Redesigning a three-helix minibinder against a bacterial acyl carrier protein

The most distinctive residue of this site is a serine, the one to which acyl carrier proteins attach their phosphopantetheine arm. The target is an acyl carrier protein from Bacillota, possibly one domain of a longer protein, and the binder is a 94-residue helical minibinder. Every structure and every outcome below is computed; nothing has been measured at the bench.

Target sequence: MNFEEKIISIIKNNTEGKNKDVTISTDIRKDLGIDSFDSLMVITALEDEFSIYIPDTDFEGINTVSDIIRLLLEKYPDLGEKSYD

Starting binder sequence: SSLFEEIVELREELKEKLAKRAGNWTEEDKLIARMLKKAEEKFAEEKAEMAANKAREEEFSEEEREAIKEANRQFLKLLIRVLKRILARLEANQ

Computed backbone of the complex, before any changes:
């Protein structure tokens, strides 16, 4: 799968989103109702998948899946050019 | 089982540190307590799922049993890392 699809998969697996349509425009707080714990689960799962570091504070301004994609590509542009399981 | 022991130890350390601040919890302490409660719920759910899968293990192929074991192991490792992040937040809050 591509980078966007992998991020969506991680979000669905670590939130209430597994029975919902999740797209790059989905607001993870408003549409999926994630709390602070869910945010830590998502952050940590992203770190594990991509072998990167994401400070908790970077996630404070994040609302949509596209915001997550932008955050990661700004710090780690090469992630967008790989294929993922 | 050593992953189980590590989760239990982190949980107990968080509980002890929060208990030492009883009566003086900041808003951050209250948030940490809520996150710890959610982590406990997730751990209990994982334990229940593992027990259910063990009870019906003969319904799985050997390949499926190995995939389940690996998925369980990865989830427990993820939970440990999340608990360590929560502990670090508590320690930074004094």
């Amino acid at each position: 799968m591509n980078f966007e699809e992998k991020i969506i998969s991680i979000i669905k697996n670590n939130t209430e989103g597994k029975n919902k349509d999740v797209t790059i425009s989905t607001d993870i707080r408003k549409d999926l109702g994630i709390d602070s714990f869910d945010s830590l689960m998502v952050i940590t799962a992203l770190e594990d998948e991509f072998s990167i570091y994401i400070p908790d504070t970077d996630f404070e301004g994040i609302n949509t899946v596209s915001d997550i994609i932008r955050l990661l590509l700004e710090k780690y542009p090469d992630l967008g050019e790989k294929s993922y399981d | 089982s050593s992953l189980f022991e590590e989760i239990v130890e982190l949980r107990e350390e968080l509980k002890e540190k929060l208990a030492k601040r009883a009566g003086n919890w900041t808003e951050e302490d209250k948030l940490i307590a809520r996150m710890l409660k959610k982590a406990e719920e997730k751990f209990a759910e994982e334990k229940a799922e593992m027990a259910a899968n063990k009870a019906r293990e003969e319904e799985f192929s050997e390949e499926e049993r190995e995939a389940i074991k690996e998925a369980n192991r990865q989830f427990l490792k993820l939970l440990i890392r999340v608990l360590k992040r929560i502990l670090a937040r508590l320690e930074a809050n004094q």

The serine is S36 of the target. Beside it are F37, an aromatic side chain that the binder can cover, and the greasy L40 and M41. Around them lie acidic residues: D35, E47, D48, E49 and D56. The starting binder meets this surface with two helices. From helix 2, M35 packs against S36, F37 and L40, K38 forms a salt bridge with D35, and A39 and K42 rest on F37. From helix 3, L78 covers M41, T44 and A45, V82 and I86 reach F37 and L40, R81 pairs with E47 and D48, and R85 pairs with E47 and D56 while also hydrogen-bonding to the backbone of I54. This design is the first reference, and each round changes the best design so far.

Round 1 is L31V/M35G/I86H, two changes in helix 2 and one in helix 3. If the binder undergoes L31V/M35G/I86H, its complex with the target is predicted to form much less readily. In the reference, M35 and I86 both lie on F37 and L40, while L31 only grazes S36. The model finds no reliable placement for the variant, so its new contacts can't be read. A likely reason is lost greasy surface, since glycine has no side chain to offer and histidine is more polar than isoleucine. The reference stays.

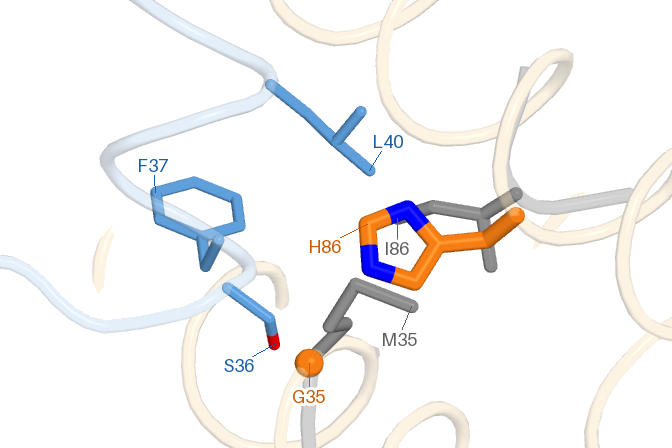
Close-up of M35G and I86H, with the old side chains in gray, the new ones in orange and target residues S36, F37 and L40 in blue. Here and below, any dashes link polar atoms that lie close in one sampled model; the text follows the consensus of the predictions, so the two can differ.

Round 2 is L78E/R81Y/I86S, all in helix 3. With L78E/R81Y/I86S, the binder is expected to bind less tightly. The binder also settles in a different pose. L78 had covered M41, T44 and A45; E78 instead touches and hydrogen-bonds to S36. R81 had paired with E47 and D48; Y81 now packs against and hydrogen-bonds to D35. S86 only just reaches F37. The new polar contacts probably don't make up for the lost greasy packing and the lost pairing of opposite charges. The reference stays.

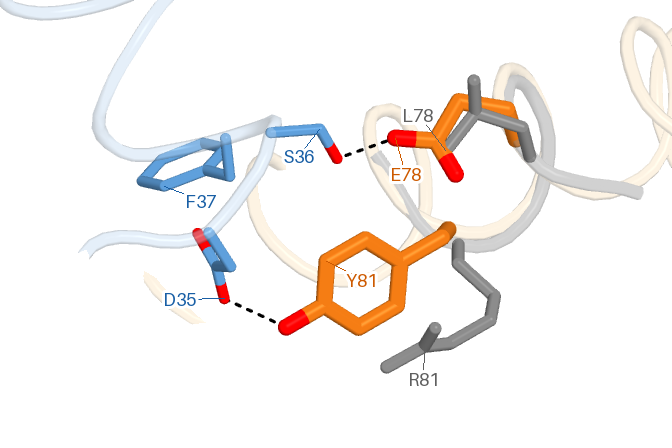
Close-up of L78E and R81Y, with the old binder laid onto the new pose and target residues D35, S36 and F37 drawn.

Round 3 is K54E, a single charge reversal in helix 2. If I had to sum up K54E in a word, it'd be neutral, with predicted binding about the same. Neither the lysine nor the glutamate has a lasting contact with the target, which fits the lack of effect. I86 loses its packing on F37 in this model, at no visible cost. The change isn't carried forward.

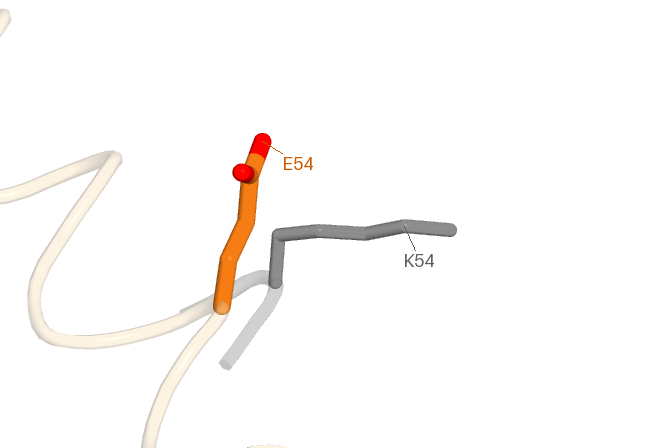
Close-up of K54E, with no target residue close enough to be drawn.

Round 4 is K38W/L78N/R85M, one change in helix 2 and two in helix 3. If the binder undergoes K38W/L78N/R85M, its complex with the target is predicted to form much less readily. In the reference, K38 pairs with D35, L78 packs on M41, T44 and A45, and R85 pairs with E47 and D56. No dependable pose comes back for the variant. Two positive charges facing acids are gone, and a polar asparagine replaces a greasy leucine; either loss could contribute, and the round can't separate them. The reference stays.

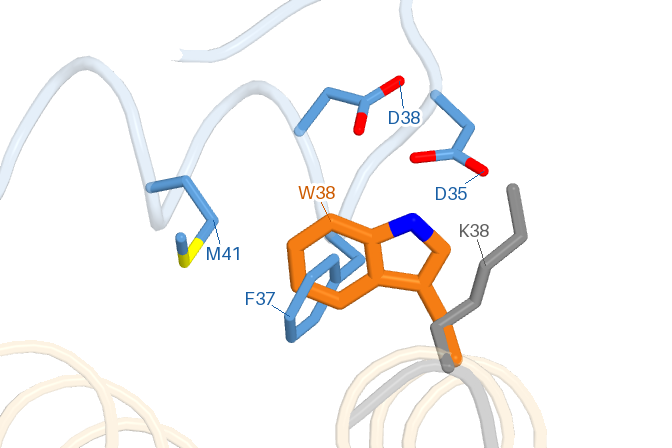
Close-up of K38W, laid onto the earlier design's pose, with target residues D35, F37, D38 and M41.

Round 5 is Q74R, alone, near the start of helix 3. With Q74R, the binder is expected to bind much more tightly. Neither Q74 nor R74 holds a lasting contact with the target here, though K42 gains a salt bridge with the target's E16. The added positive charge may help at a distance, because this face of the target is rich in acids. Q74R is carried forward, and the design that contains it is the new reference.

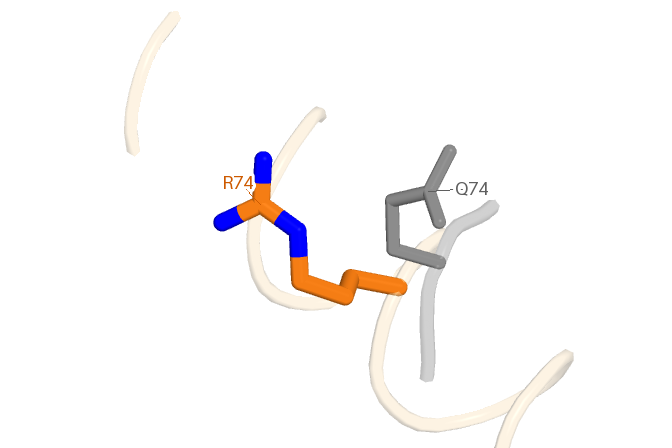
Close-up of Q74R, with no target residue close enough to be drawn.

Round 6 is E40K, alone, in helix 2. If I had to sum up E40K in a word, it'd be worse, in the sense of weaker predicted binding. It swaps an acid for a base, as might seem to suit an acidic target, but neither side chain makes a lasting contact with it. The contacts don't explain the drop. The reference stays.

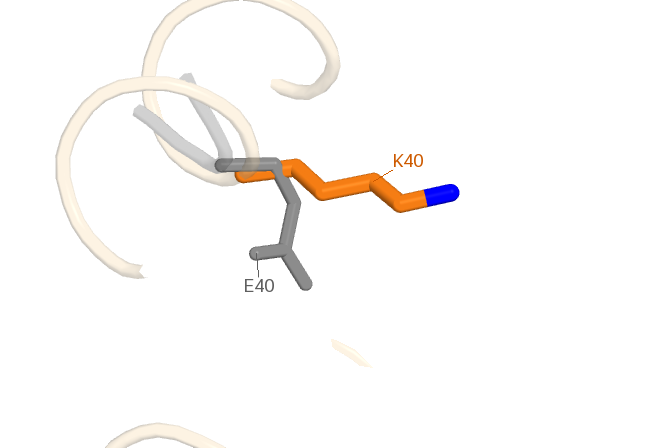
Close-up of E40K, with no target residue close enough to be drawn.

Round 7 is L31S/L78N/R85Y. If the binder undergoes L31S/L78N/R85Y, its complex with the target is predicted to form much less readily. N78 keeps only T44 of the three residues L78 had covered. Y85 packs on L40 and hydrogen-bonds to D56, but the pairing with E47 and the bond to the I54 backbone are gone. S31 loses even the light touch on S36. Elsewhere, K42 gives up E16 and comes near the target's K18, a like charge, while M35 loses L40 and R81 loses D48. A neutral tyrosine can't replace arginine's charge between two acids, which is probably part of the cost. The reference stays.

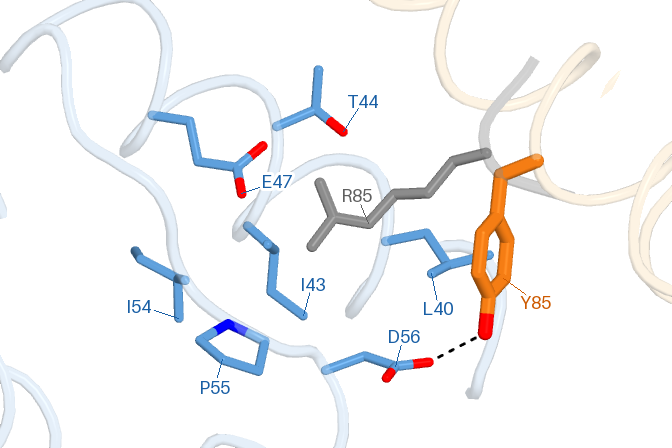
Close-up of R85Y, with target residues L40, I43, T44, E47, I54, P55 and D56.

Round 8 is M35A/A39P/F75T/V82I. With M35A/A39P/F75T/V82I, the binder is expected to bind much less tightly. M35, A39 and V82 all pack on F37 in the reference, and F75 lies on M41. The variant has no pose firm enough to interpret. Proline fits poorly within a helix, so A39P is a plausible contributor, but the four changes came together and none can be singled out. The reference stays.

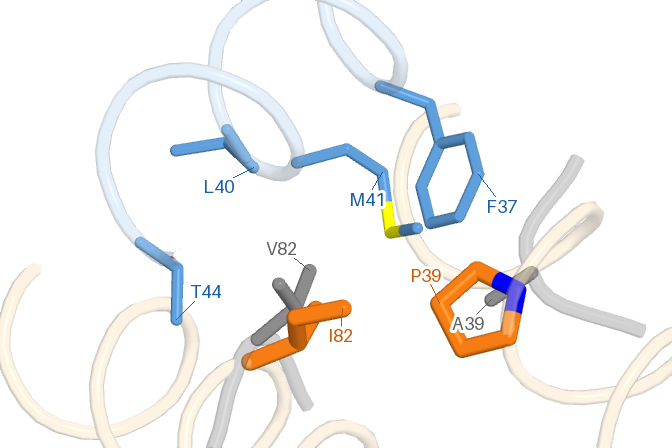
Close-up of A39P and V82I, with target residues F37, L40, M41 and T44.

Round 9 is F60Y/F75Q/L78I/I80V, the first in a loop and the rest in helix 3. If I had to sum up F60Y/F75Q/L78I/I80V in a word, it'd be better, again as a prediction. I78 covers the same M41, T44 and A45 as L78 did, one greasy side chain standing in for another. Q75 touches N14 and M41 only lightly, and positions 60 and 80 don't reach the target. R74 now forms a salt bridge with D48, although M35 loses L40, K38 loses a salt bridge with D38 and K42 loses the one with E16. The new charge pairing may help, but credit can't be divided among the four. All are carried forward, giving a new reference.

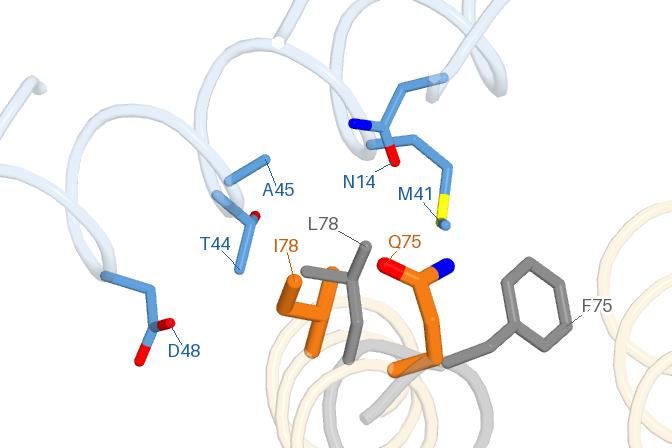
Close-up of F75Q and L78I, with target residues N14, M41, T44, A45 and D48.

Round 10 is M35G/L79I/R81K/R85K. If the binder undergoes M35G/L79I/R81K/R85K, its complex with the target is predicted to form much less readily. K81 still packs on T44 but pairs with D48 instead of E47. K85 keeps E47 and adds L40 and T44, yet loses D56 and the I54 backbone. G35 barely meets F37, and I79 loses its slight touch there. New contacts from Q75 to N14 and from K77 to D48 don't rescue the design. The positive charges survive, so the loss of M35's bulk may matter here, though the round doesn't isolate it. The reference stays.

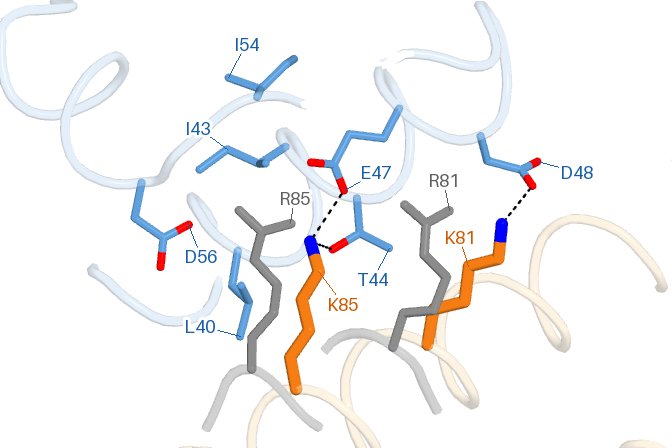
Close-up of R81K and R85K, with target residues L40, I43, T44, E47, D48, I54 and D56.

Round 11 is K38V/R74L/R85D. With K38V/R74L/R85D, the binder is expected to bind much less tightly. In the reference, K38 pairs with D35, R74 with D48 and E49, and R85 with E47 and D56. The variant gives no trustworthy pose. All three changes remove a positive charge that faces acids, and R85D puts a negative one in its place, so repulsion is a reasonable inference. The reference stays.

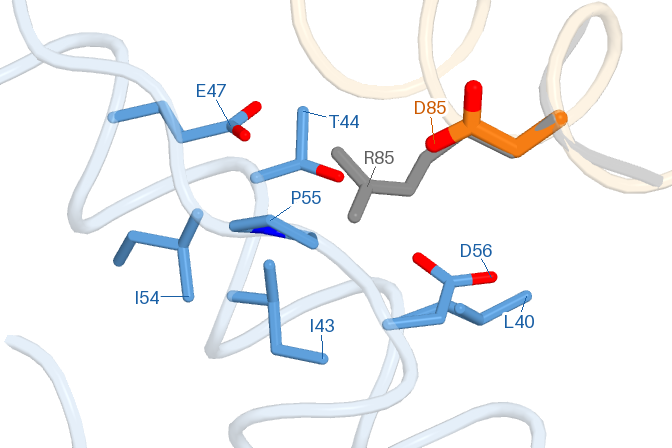
Close-up of R85D, laid onto the earlier design's pose, with target residues L40, I43, T44, E47, I54, P55 and D56.

Round 12 is L31R/R74K/I78M/R85L. If I had to sum up L31R/R74K/I78M/R85L in a word, it'd be worse, and by a large predicted margin. R31 packs on S36, but K74 only brushes D48, and M78 keeps T44 and A45 without M41. L85 rests on L40 and D56 with no charge to pair with the acids. R89 picks up a salt bridge with D56, while K42 lets go of F37. Weaker charge pairing is the likeliest common thread. The reference stays.

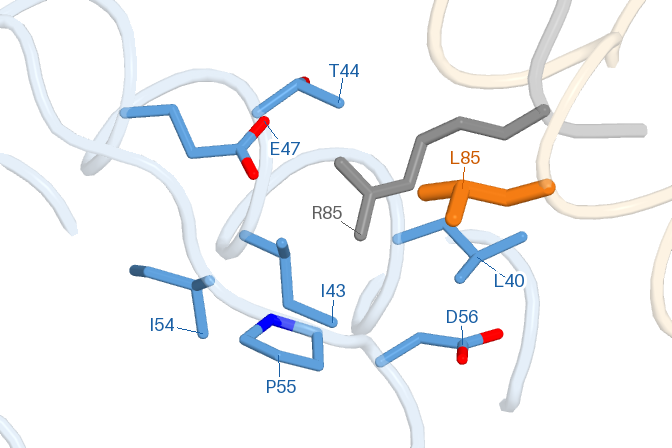
Close-up of R85L, with target residues L40, I43, T44, E47, I54, P55 and D56.

Round 13 is E12N/W25M/E46M, in helix 1, a loop and helix 2. If the binder undergoes E12N/W25M/E46M, its complex with the target is predicted to form more readily. None of the three positions has a lasting contact with the target before or after. The one visible gain is L79 packing on F37, which may be part of the benefit, but the contacts don't show how these changes bring it about. All three are carried forward, giving a new reference.

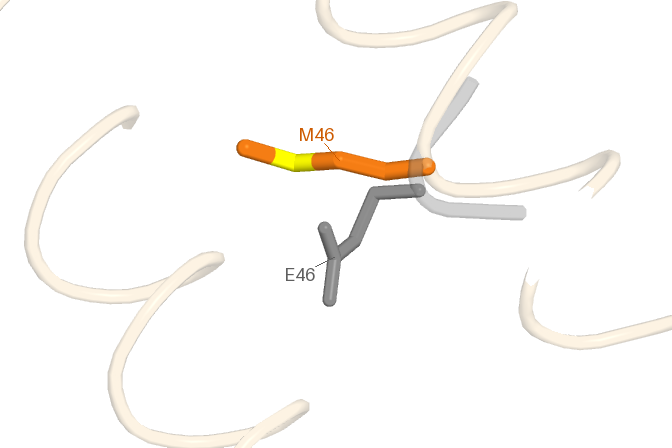
Close-up of E46M, with no target residue close enough to be drawn.

Round 14 is A39M/K42L/I78R. With A39M/K42L/I78R, the binder is expected to bind much less tightly. A39 packs on F37, K42 on F37 and M41, and I78 on M41, T44 and A45. The variant's pose is too uncertain to read. Arginine is a poor match for the mostly greasy patch under I78, which may contribute, though the other two changes can't be cleared. The reference stays.

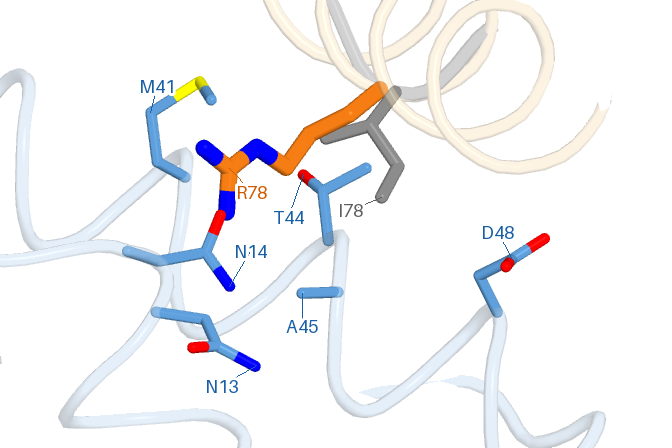
Close-up of I78R, laid onto the earlier design's pose, with target residues N13, N14, M41, T44, A45 and D48.

Round 15 is M35S/K42R/R85S. If I had to sum up M35S/K42R/R85S in a word, it'd be worse, with a large predicted loss. S35 only skims S36 and F37, and S85 skims L40 with none of R85's partners left. R42 keeps F37 and hydrogen-bonds to the backbone of N13, but loses M41 and sits near K18, another positive charge. L79 also comes off F37. Serine is probably too small and too polar to do the work of either methionine or arginine here. The reference stays.

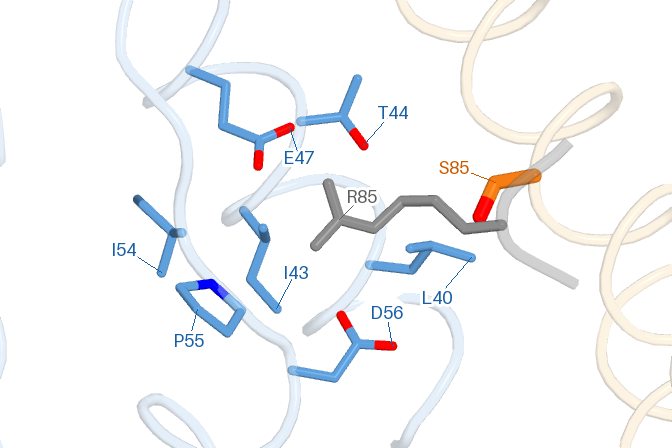
Close-up of R85S, with target residues L40, I43, T44, E47, I54, P55 and D56.

Round 16 is I86Y, alone, in helix 3. If the binder undergoes I86Y, its complex with the target is predicted to form much less readily. I86 packs on L40; Y86 packs on both L40 and F37. K38 also gains packing on D35, and R85 on L40. By contacts alone this looks like an improvement, so they don't explain the loss. The reference stays.

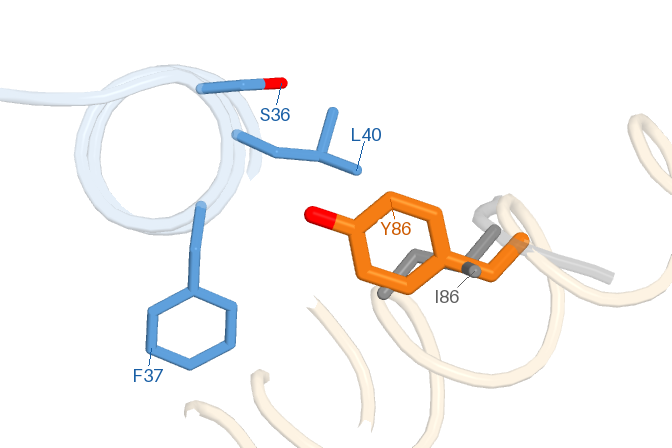
Close-up of I86Y, with target residues S36, F37 and L40.

Round 17 is L31V/A39K/R74E/I78F. With L31V/A39K/R74E/I78F, the binder is expected to bind much less tightly. R74 pairs with D48 and E49 in the reference, A39 packs on F37, and I78 covers M41, T44 and A45. No settled pose emerges for the variant. R74E sets a negative charge against two acids, so repulsion may contribute, but the round doesn't isolate it. The reference stays.

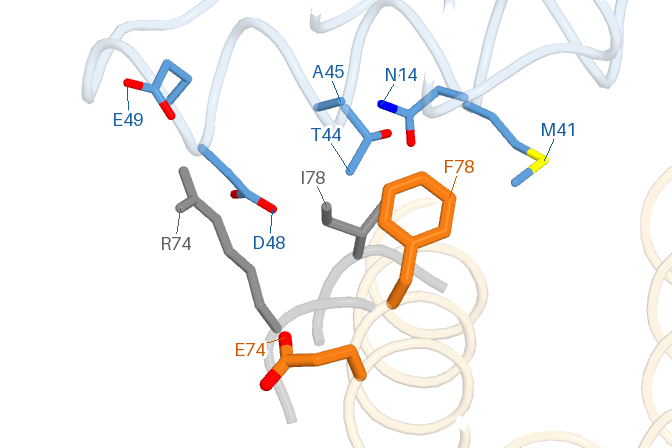
Close-up of R74E and I78F, with target residues N14, M41, T44, A45, D48 and E49.

The best design overall is therefore the one from round 13. It carries Q74R, F60Y/F75Q/L78I/I80V and E12N/W25M/E46M, and it is predicted to bind much more tightly than the starting binder.

Best binder sequence: SSLFEEIVELRNELKEKLAKRAGNMTEEDKLIARMLKKAEEKFAEMKAEMAANKAREEEYSEEEREAIKEANRRQLKILVRVLKRILARLEANQ

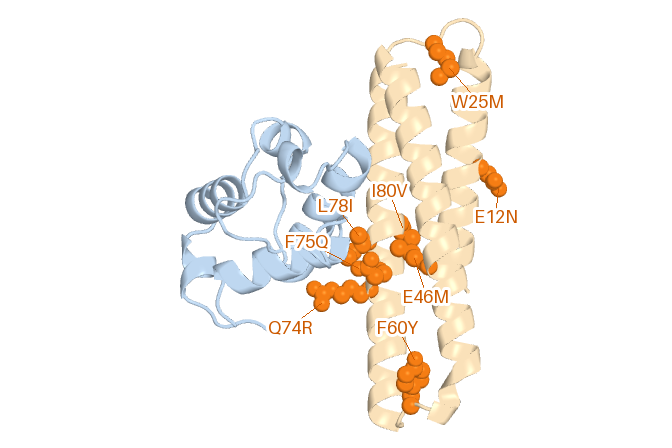
The whole final complex, with the target in pale blue, the binder in pale orange and the side chains that differ from the start as orange spheres.

What the predictions favor is a greasy center with positive charges around it. At the center, the binder's M35, A39, L79 and V82 cover F37, I78 covers M41, T44 and A45, and I86 rests on L40. Position 78 favors a mid-sized greasy side chain: leucine and isoleucine both serve, while every design with a polar, charged, methionine or phenylalanine replacement does worse, always alongside other changes. Glycine, alanine and serine at 35 also appear only in losing combinations, so keeping methionine is the cautious choice. At 86, isoleucine is favored over tyrosine, a comparison that stands on its own.

Around that center, the predictions favor K38 facing D35, R74 facing D48 and E49, R81 facing E47, and R85 facing E47 and D56. Arginine at 74 has the clearest support, since Q74R was tried alone. At 85, every replacement, lysine included, falls in a much weaker design, though never by itself. Avoid putting acids opposite the target's acids, and be wary of proline at 39. Added positive charge isn't a general remedy either: E40K, tried alone, is predicted to weaken binding. Finally, changes far from the interface still deserve testing, because E12N/W25M/E46M improves the prediction without touching the target.